Nanobody variants against a GCN5-related N-acetyltransferase

The target is a GCN5-related N-acetyltransferase from Hyphomicrobiales.

Target sequence: MWTGKGDQSVKTADGFSISDLRARPGFVGDVADRVWNAWWRSKGVPLEYITGRVQENLVSTGIPLAIVAHHGDRFLGTASLITSDMDERPQYSPWVAAVWVEPECRGEGVGSALVAAAAQAAIGQGIEIVYLCASPANSPFYERMGWRRVETGVGNLNIFSLPSTNGSAGR

Starting nanobody, numbered sequentially along the chain: QLQLVESGGGLVQAGGSLRLSCTASGSGYDMGWFRQGPGKEREFVAVIVSLDGRTYYVDSVKGRFTISRDNAKNTLYLQMNSLKSEDTAVYYCAAFGFPLLWGDLYWGKGTRVTVSS

Predicted structure:
């Protein structure tokens, strides 16, 4: 089962690590700041509230789960595994969501590593299939990673799945 | 699907008070209020945390507005005192879903508050 020992997850040429945020709570501020700036600041929601929500999720032992990509104490990005990311499709669960990569680190494989690690965490919990949604512009990225398109044009987003390889034919 | 139904909007004189209510069809959500003034984007007003009842407000309403809830009735309240013309807006009840970082924000249909000077 995923335990947040991210040094065994994914290495690039630069050798970054992926860890469970519960094992690296020093990154809570970075995660909260980036989530706040990306989705909540423009609505006037206080950073302190978003920080509190991130902190509350540290008590979970399964889902929800946040992971961080990092090099030592340097934050590179985050992703989450959550129960639902789309109200219109409650039948799909769980989801990889809230993928953020620092702008100076984009194009270096950090995003794909985060998505892969979040999906592996779901598989480690016995989940047979995991979902994500993506814009049409981002859809080729996930298809190249092996995610299968299951729906198109739901709220201007496409839905993808990644089934567990346990107990299924590879092809 | 979570349903949110607001009530209590109306016309009120500047300096007056009004109490908004929002009944939710489910529980366990952080609950809040947003508002949309004429020609403006929808903006945050207040939130109350499900777990421990902590509250947060936008600066412009601190000391004048109080958010509260009645868990037995699944009802959220916004007590608005010392109302000003800039408080004129459609007020929306909102429920914050329980993803770690982003996602489920459920909306009511809104209730109009008009503050006359």

All structures and binding effects described here are computed predictions, and none has been measured.

The first mutant combines F98K and L101S in the nanobody's CDR3, and predicted binding is improved over the starting design. F98 lies against target P64, whereas K98 finds no lasting partner. L101 makes a backbone hydrogen bond to target W40, while S101 only grazes target W39, D85 and A98. These thinner contacts do not explain the gain, and neither substitution can be credited alone. Both are carried forward, and this mutant becomes the baseline.

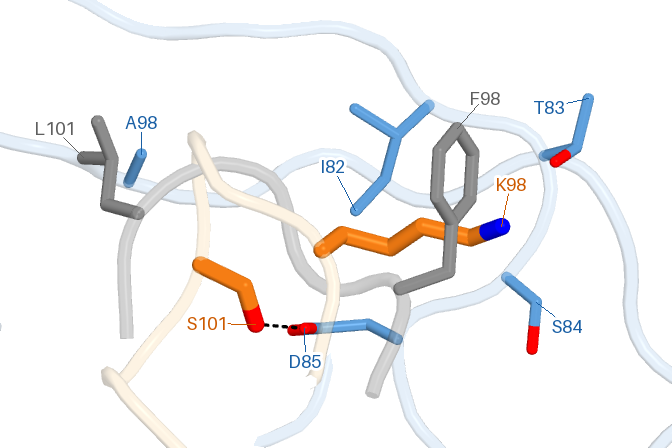
L101S and F98K near target I82, T83, S84, D85 and A98, with the old binder laid onto the new pose, old side chains in gray, new ones in orange and target residues in blue. The close-ups each come from a single predicted structure, whose polar contacts are dashed; the text counts only contacts that most of the models share.

Y29K in CDR1 together with G103M in CDR3 gives a predicted loss against the baseline, so neither is kept. Y29 hydrogen-bonds to and rests against D87 in a target loop, and K29 forms a salt bridge with the same aspartate. The backbone hydrogen bond from G103 to target K43 disappears, and M103 only brushes target W40. Glycine may allow a backbone shape that methionine cannot easily adopt, although the pair does not isolate that effect.

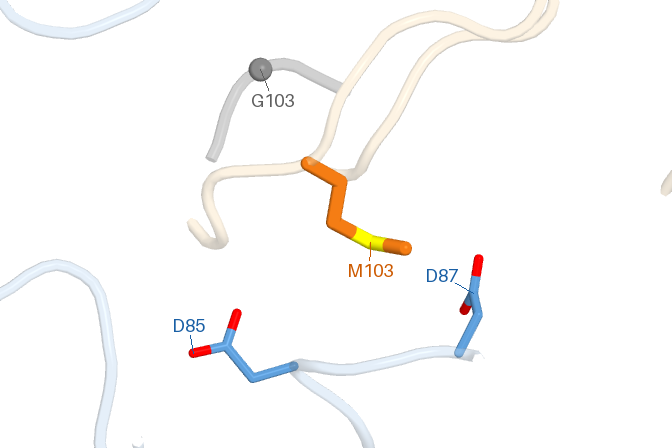
G103M with target D85 and D87, the old binder laid onto the new pose.

With D30V in CDR1, the modelled interaction gets much weaker. D30 sits against a target helix, where it hydrogen-bonds to Y49 and forms a salt bridge with R53. The valine side chain can supply neither interaction. The mutant cannot be placed reliably on the target, so its own contacts are unknown, and D30 stays.

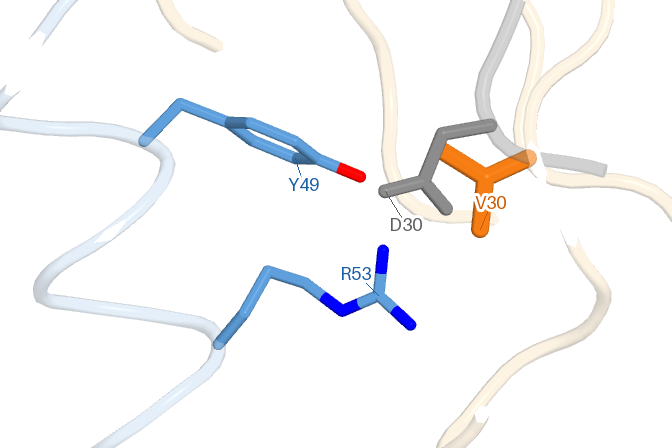
D30V beside target Y49 and R53.

D30L, at the same position, is predicted to diminish binding sharply. Again no reliable bound arrangement emerges. Leucine resembles aspartate in length and branching but has no carboxylate to offer target Y49 and R53. Taken together, the two substitutions suggest that this site depends on charge and hydrogen bonding, which hydrophobic bulk does not replace. The baseline stands.

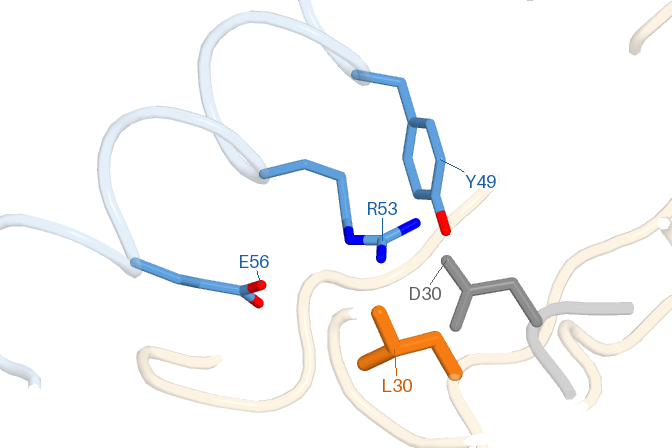
D30L beside target Y49, R53 and E56.

S101W in CDR3 leaves predicted binding essentially unchanged. Where serine only skims the surface, W101 lies against target W39, I82 and A98 and makes a backbone hydrogen bond to W39. The added contacts bring no evident benefit, perhaps because fitting a large ring into the site costs about as much as it returns. The baseline keeps S101.

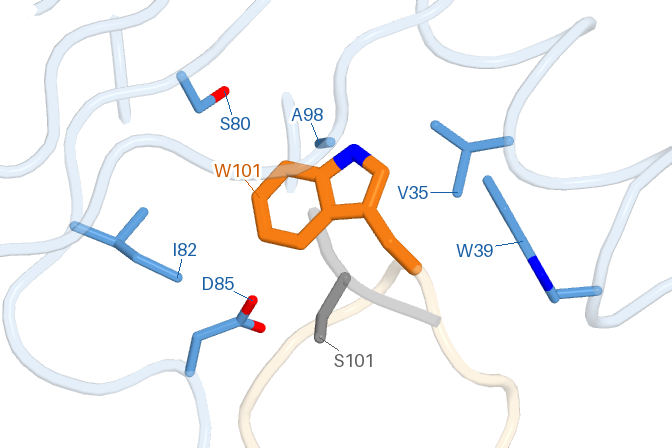
S101W among target V35, W39, S80, I82, D85 and A98.

Pairing R54Y in CDR2 with G103D in CDR3 reduces predicted binding. R54 forms a salt bridge with E56 on the target helix, and G103 has its backbone hydrogen bond to target K43. Neither Y54 nor D103 keeps a persistent contact. Tyrosine lacks the positive charge that complements glutamate, and aspartate gains no salt bridge with the nearby lysine. Either lost interaction could account for the result, and both substitutions are dropped.

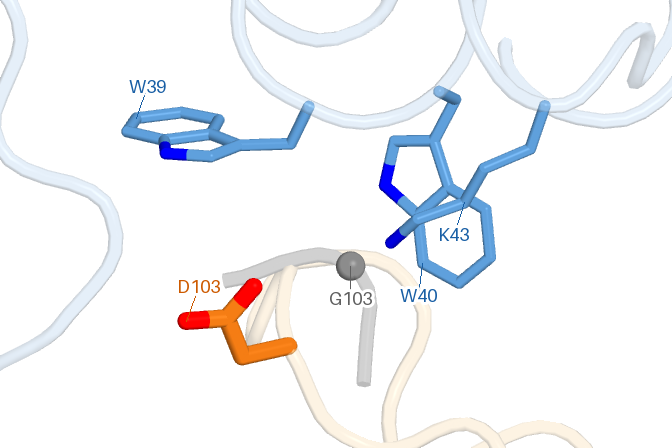
G103D near target W39, W40 and K43.

The next mutant carries Y29P in CDR1 and Y56F at the edge of CDR2, and its modelled interaction is weaker than the baseline's. P29 gives up the tyrosine's hydrogen bond and packing with target D87. F56 covers target E48 and Y49 as Y56 does, so that packing does not seem to need the hydroxyl. Elsewhere, binder K98 comes against target S84, while binder R54 loses its salt bridge to target E56. The changes reach beyond the substituted sites and cannot be assigned to either one. Neither substitution is retained.

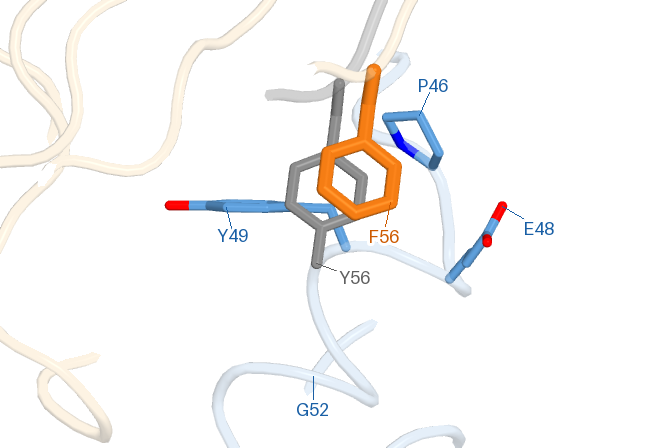
Y56F with target P46, E48, Y49 and G52.

Y56N combined with L105G in CDR3 produces a large predicted loss. N56 makes only glancing contact with target E48 and Y49, which the tyrosine ring covers, and G105 has no side chain to replace the leucine against target W40 and K43. Binder F96 also loses its contact with target Y49. New interactions appear, with binder S101 hydrogen-bonding to the backbone of target S84 and binder W102 meeting target I50 and R53, but they do not compensate. Removing two large side chains from the target's helical surface at once is a plausible cause. The baseline is kept.

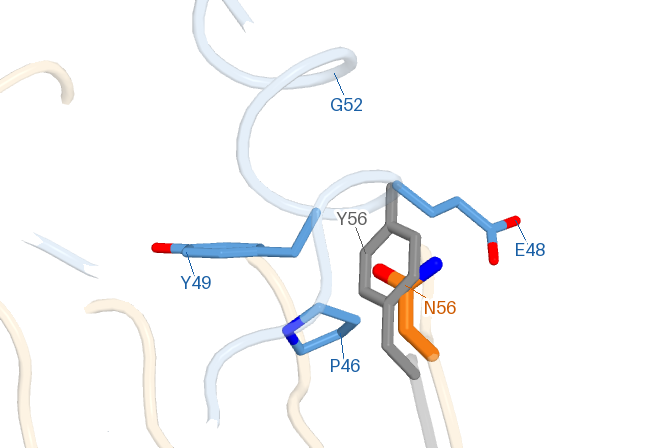
Y56N with target P46, E48, Y49 and G52.

Predicted binding is reduced when Y29M in CDR1 accompanies P99L in CDR3. M29 does not maintain the tyrosine's contacts with target D87. P99 rests against target R53, whereas L99 only brushes R53 and N57, so the larger side chain yields no better packing. Binder F34 gains a contact with target K43, which is evidently not enough. Either substitution could be responsible, and neither goes forward.

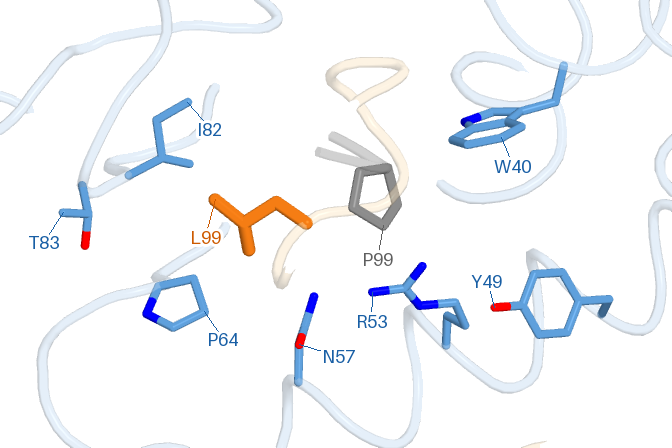
P99L among target W40, Y49, R53, N57, P64, I82 and T83.

P99S on its own is predicted to boost binding. Position 99 exchanges the proline's contact with target R53 for a hydrogen bond and close packing with D85 in a target loop. A small hydroxyl-bearing side chain suits a carboxylate partner, and removing the proline ring may also let CDR3 settle differently. Leucine would free the backbone too, but its side chain cannot make this hydrogen bond. P99S joins F98K and L101S in the new baseline.

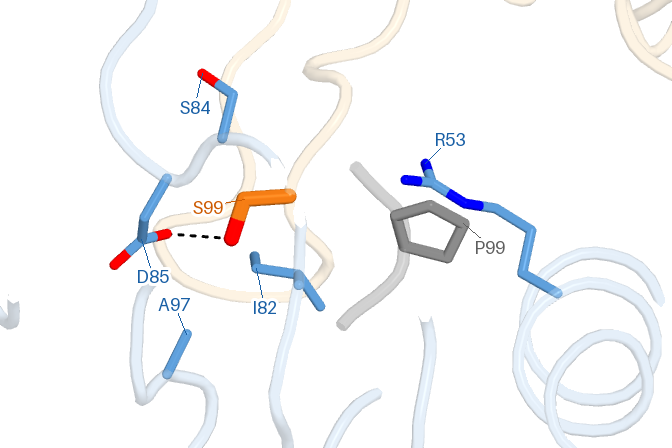
P99S with target R53, I82, S84, D85 and A97, the old binder laid onto the new pose.

Against this baseline, Y29Q makes no appreciable difference to predicted binding. The tyrosine's hydrogen bond and packing with target D87 give way to a marginal contact, so they appear dispensable here. This hints that the earlier losses involving position 29 may owe something to the accompanying substitutions, although those mutants had different residues at 29 and a different baseline. Y29 stays.

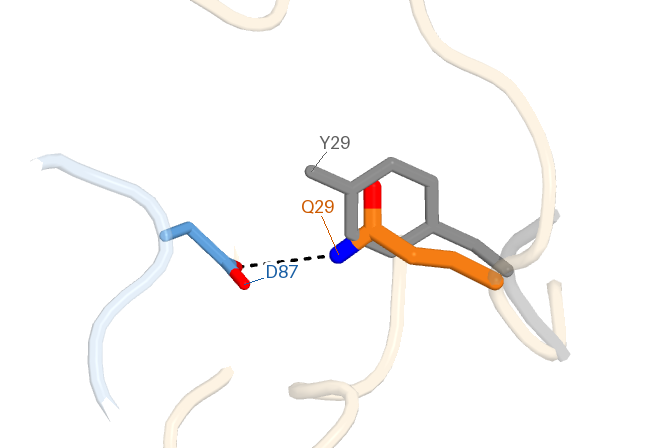
Y29Q beside target D87.

The modelled interaction gets weaker with G97Y in CDR3. The backbone hydrogen bond to target R53 is present with either residue, and the new ring adds no lasting contact of its own, while binder Y106 gains packing against target D87. The contacts do not account for the loss. One possibility is that the loop needs glycine's small size or flexibility here. G97 is retained.

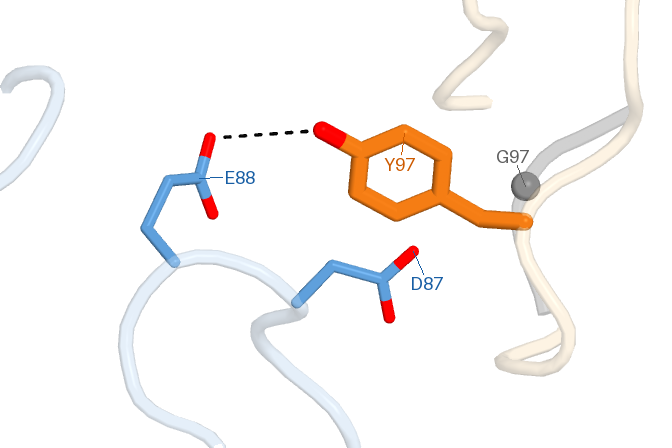
G97Y with target D87 and E88.

W102S, also in CDR3, leaves predicted binding about where it was. W102 hydrogen-bonds to target D85 and lies against the target's strand residues C133 and L157, while S102 has only slight contact with target K43 and D85. The loop's other contacts shift as well: binder L100 gains packing with target W40, binder S101 gains a backbone hydrogen bond to target W39, and binder G97 loses its bond to target R53. This redistribution may make up for the missing ring. The baseline keeps W102.

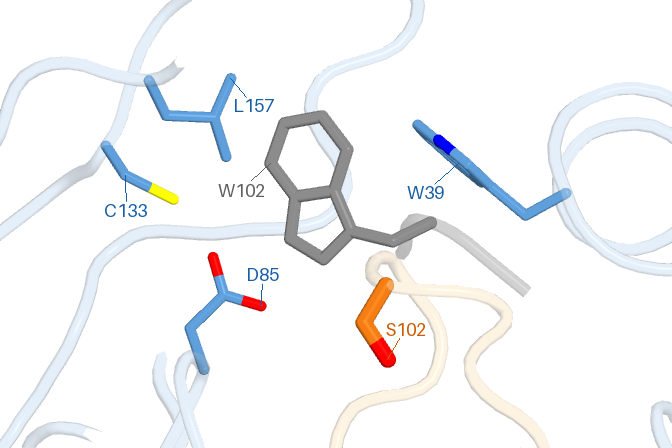
W102S near target W39, D85, C133 and L157.

With L51N in CDR2, predicted binding is effectively unchanged. L51 leans against target E56, and N51 hydrogen-bonds to the same residue. Glutamate offers both a short hydrocarbon stretch and a charged tip, so the two kinds of contact may be worth about the same. L51 remains in the baseline.

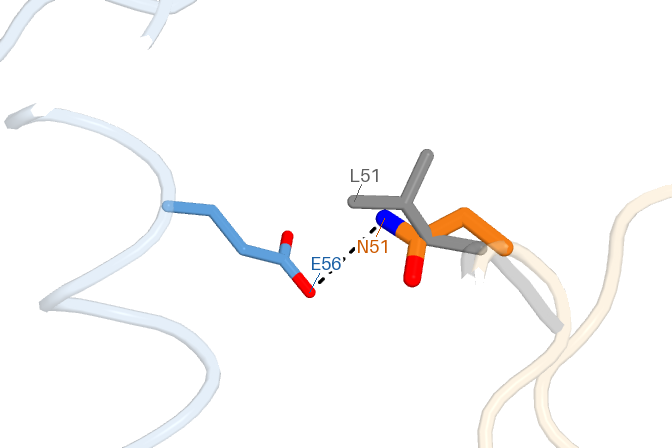
L51N beside target E56.

L51Y together with L105N brings a predicted loss. Y51 only grazes target E56 and V59, in place of the leucine's firmer contact with E56. N105 keeps little of the packing that L105 makes with target W40 and K43, and binder W102 loses its hydrogen bond to target D85. A polar amide is probably a poorer match than leucine for an indole ring and the hydrocarbon part of a lysine. That reading agrees with the mutant containing L105G, but position 105 is never changed alone. Neither substitution is kept.

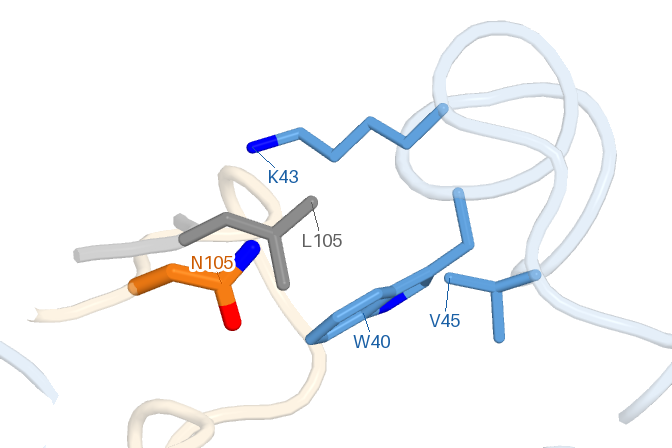
L105N near target W40, K43 and V45.

The best design overall carries F98K, P99S and L101S, and its predicted binding is greatly improved over the start, with a confidently modelled interface.

Final sequence: QLQLVESGGGLVQAGGSLRLSCTASGSGYDMGWFRQGPGKEREFVAVIVSLDGRTYYVDSVKGRFTISRDNAKNTLYLQMNSLKSEDTAVYYCAAFGKSLSWGDLYWGKGTRVTVSS

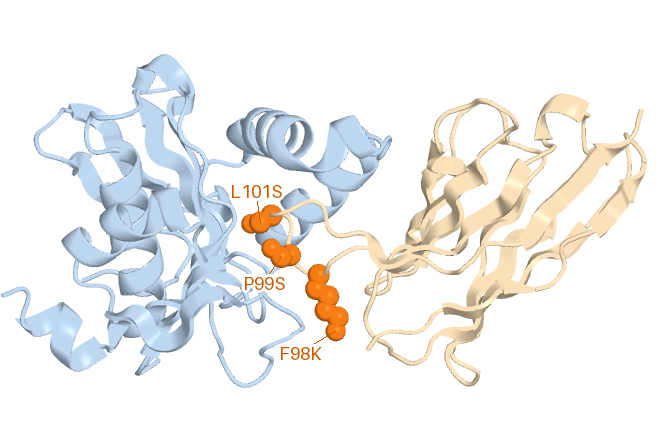
The whole final complex, with the target in pale blue, the binder in pale orange and the side chains from F98K, P99S and L101S as orange spheres.

The predictions favor a binder that meets the target's E48 to E56 helix with both polar and aromatic side chains. The clearest preference is for aspartate at binder position 30, which hydrogen-bonds to target Y49 in the final model and also pairs with target R53 in earlier ones. Binder V47, V49, Y56 and F96 gather around target Y49, binder R54 pairs with target E56, and binder L105 covers target W40 and K43. A positive charge at 54, an aromatic ring at 56 and a hydrophobic side chain at 105 look worth keeping, though the evidence for each comes from double mutants.

In CDR3, the predictions favor serine at 99 facing target D85, lysine at 98 together with serine at 101, and glycine at 97. Glycine also seems preferable at 103, which is changed only in pairs. Binder positions 29, 51, 101 and 102 each tolerate a quite different residue with little predicted effect, so a visible contact is not necessarily an important one. The changes to avoid, by these predictions, are hydrophobic replacements for D30, a bulky ring at 97, and removing the large side chains at 56 and 105 together.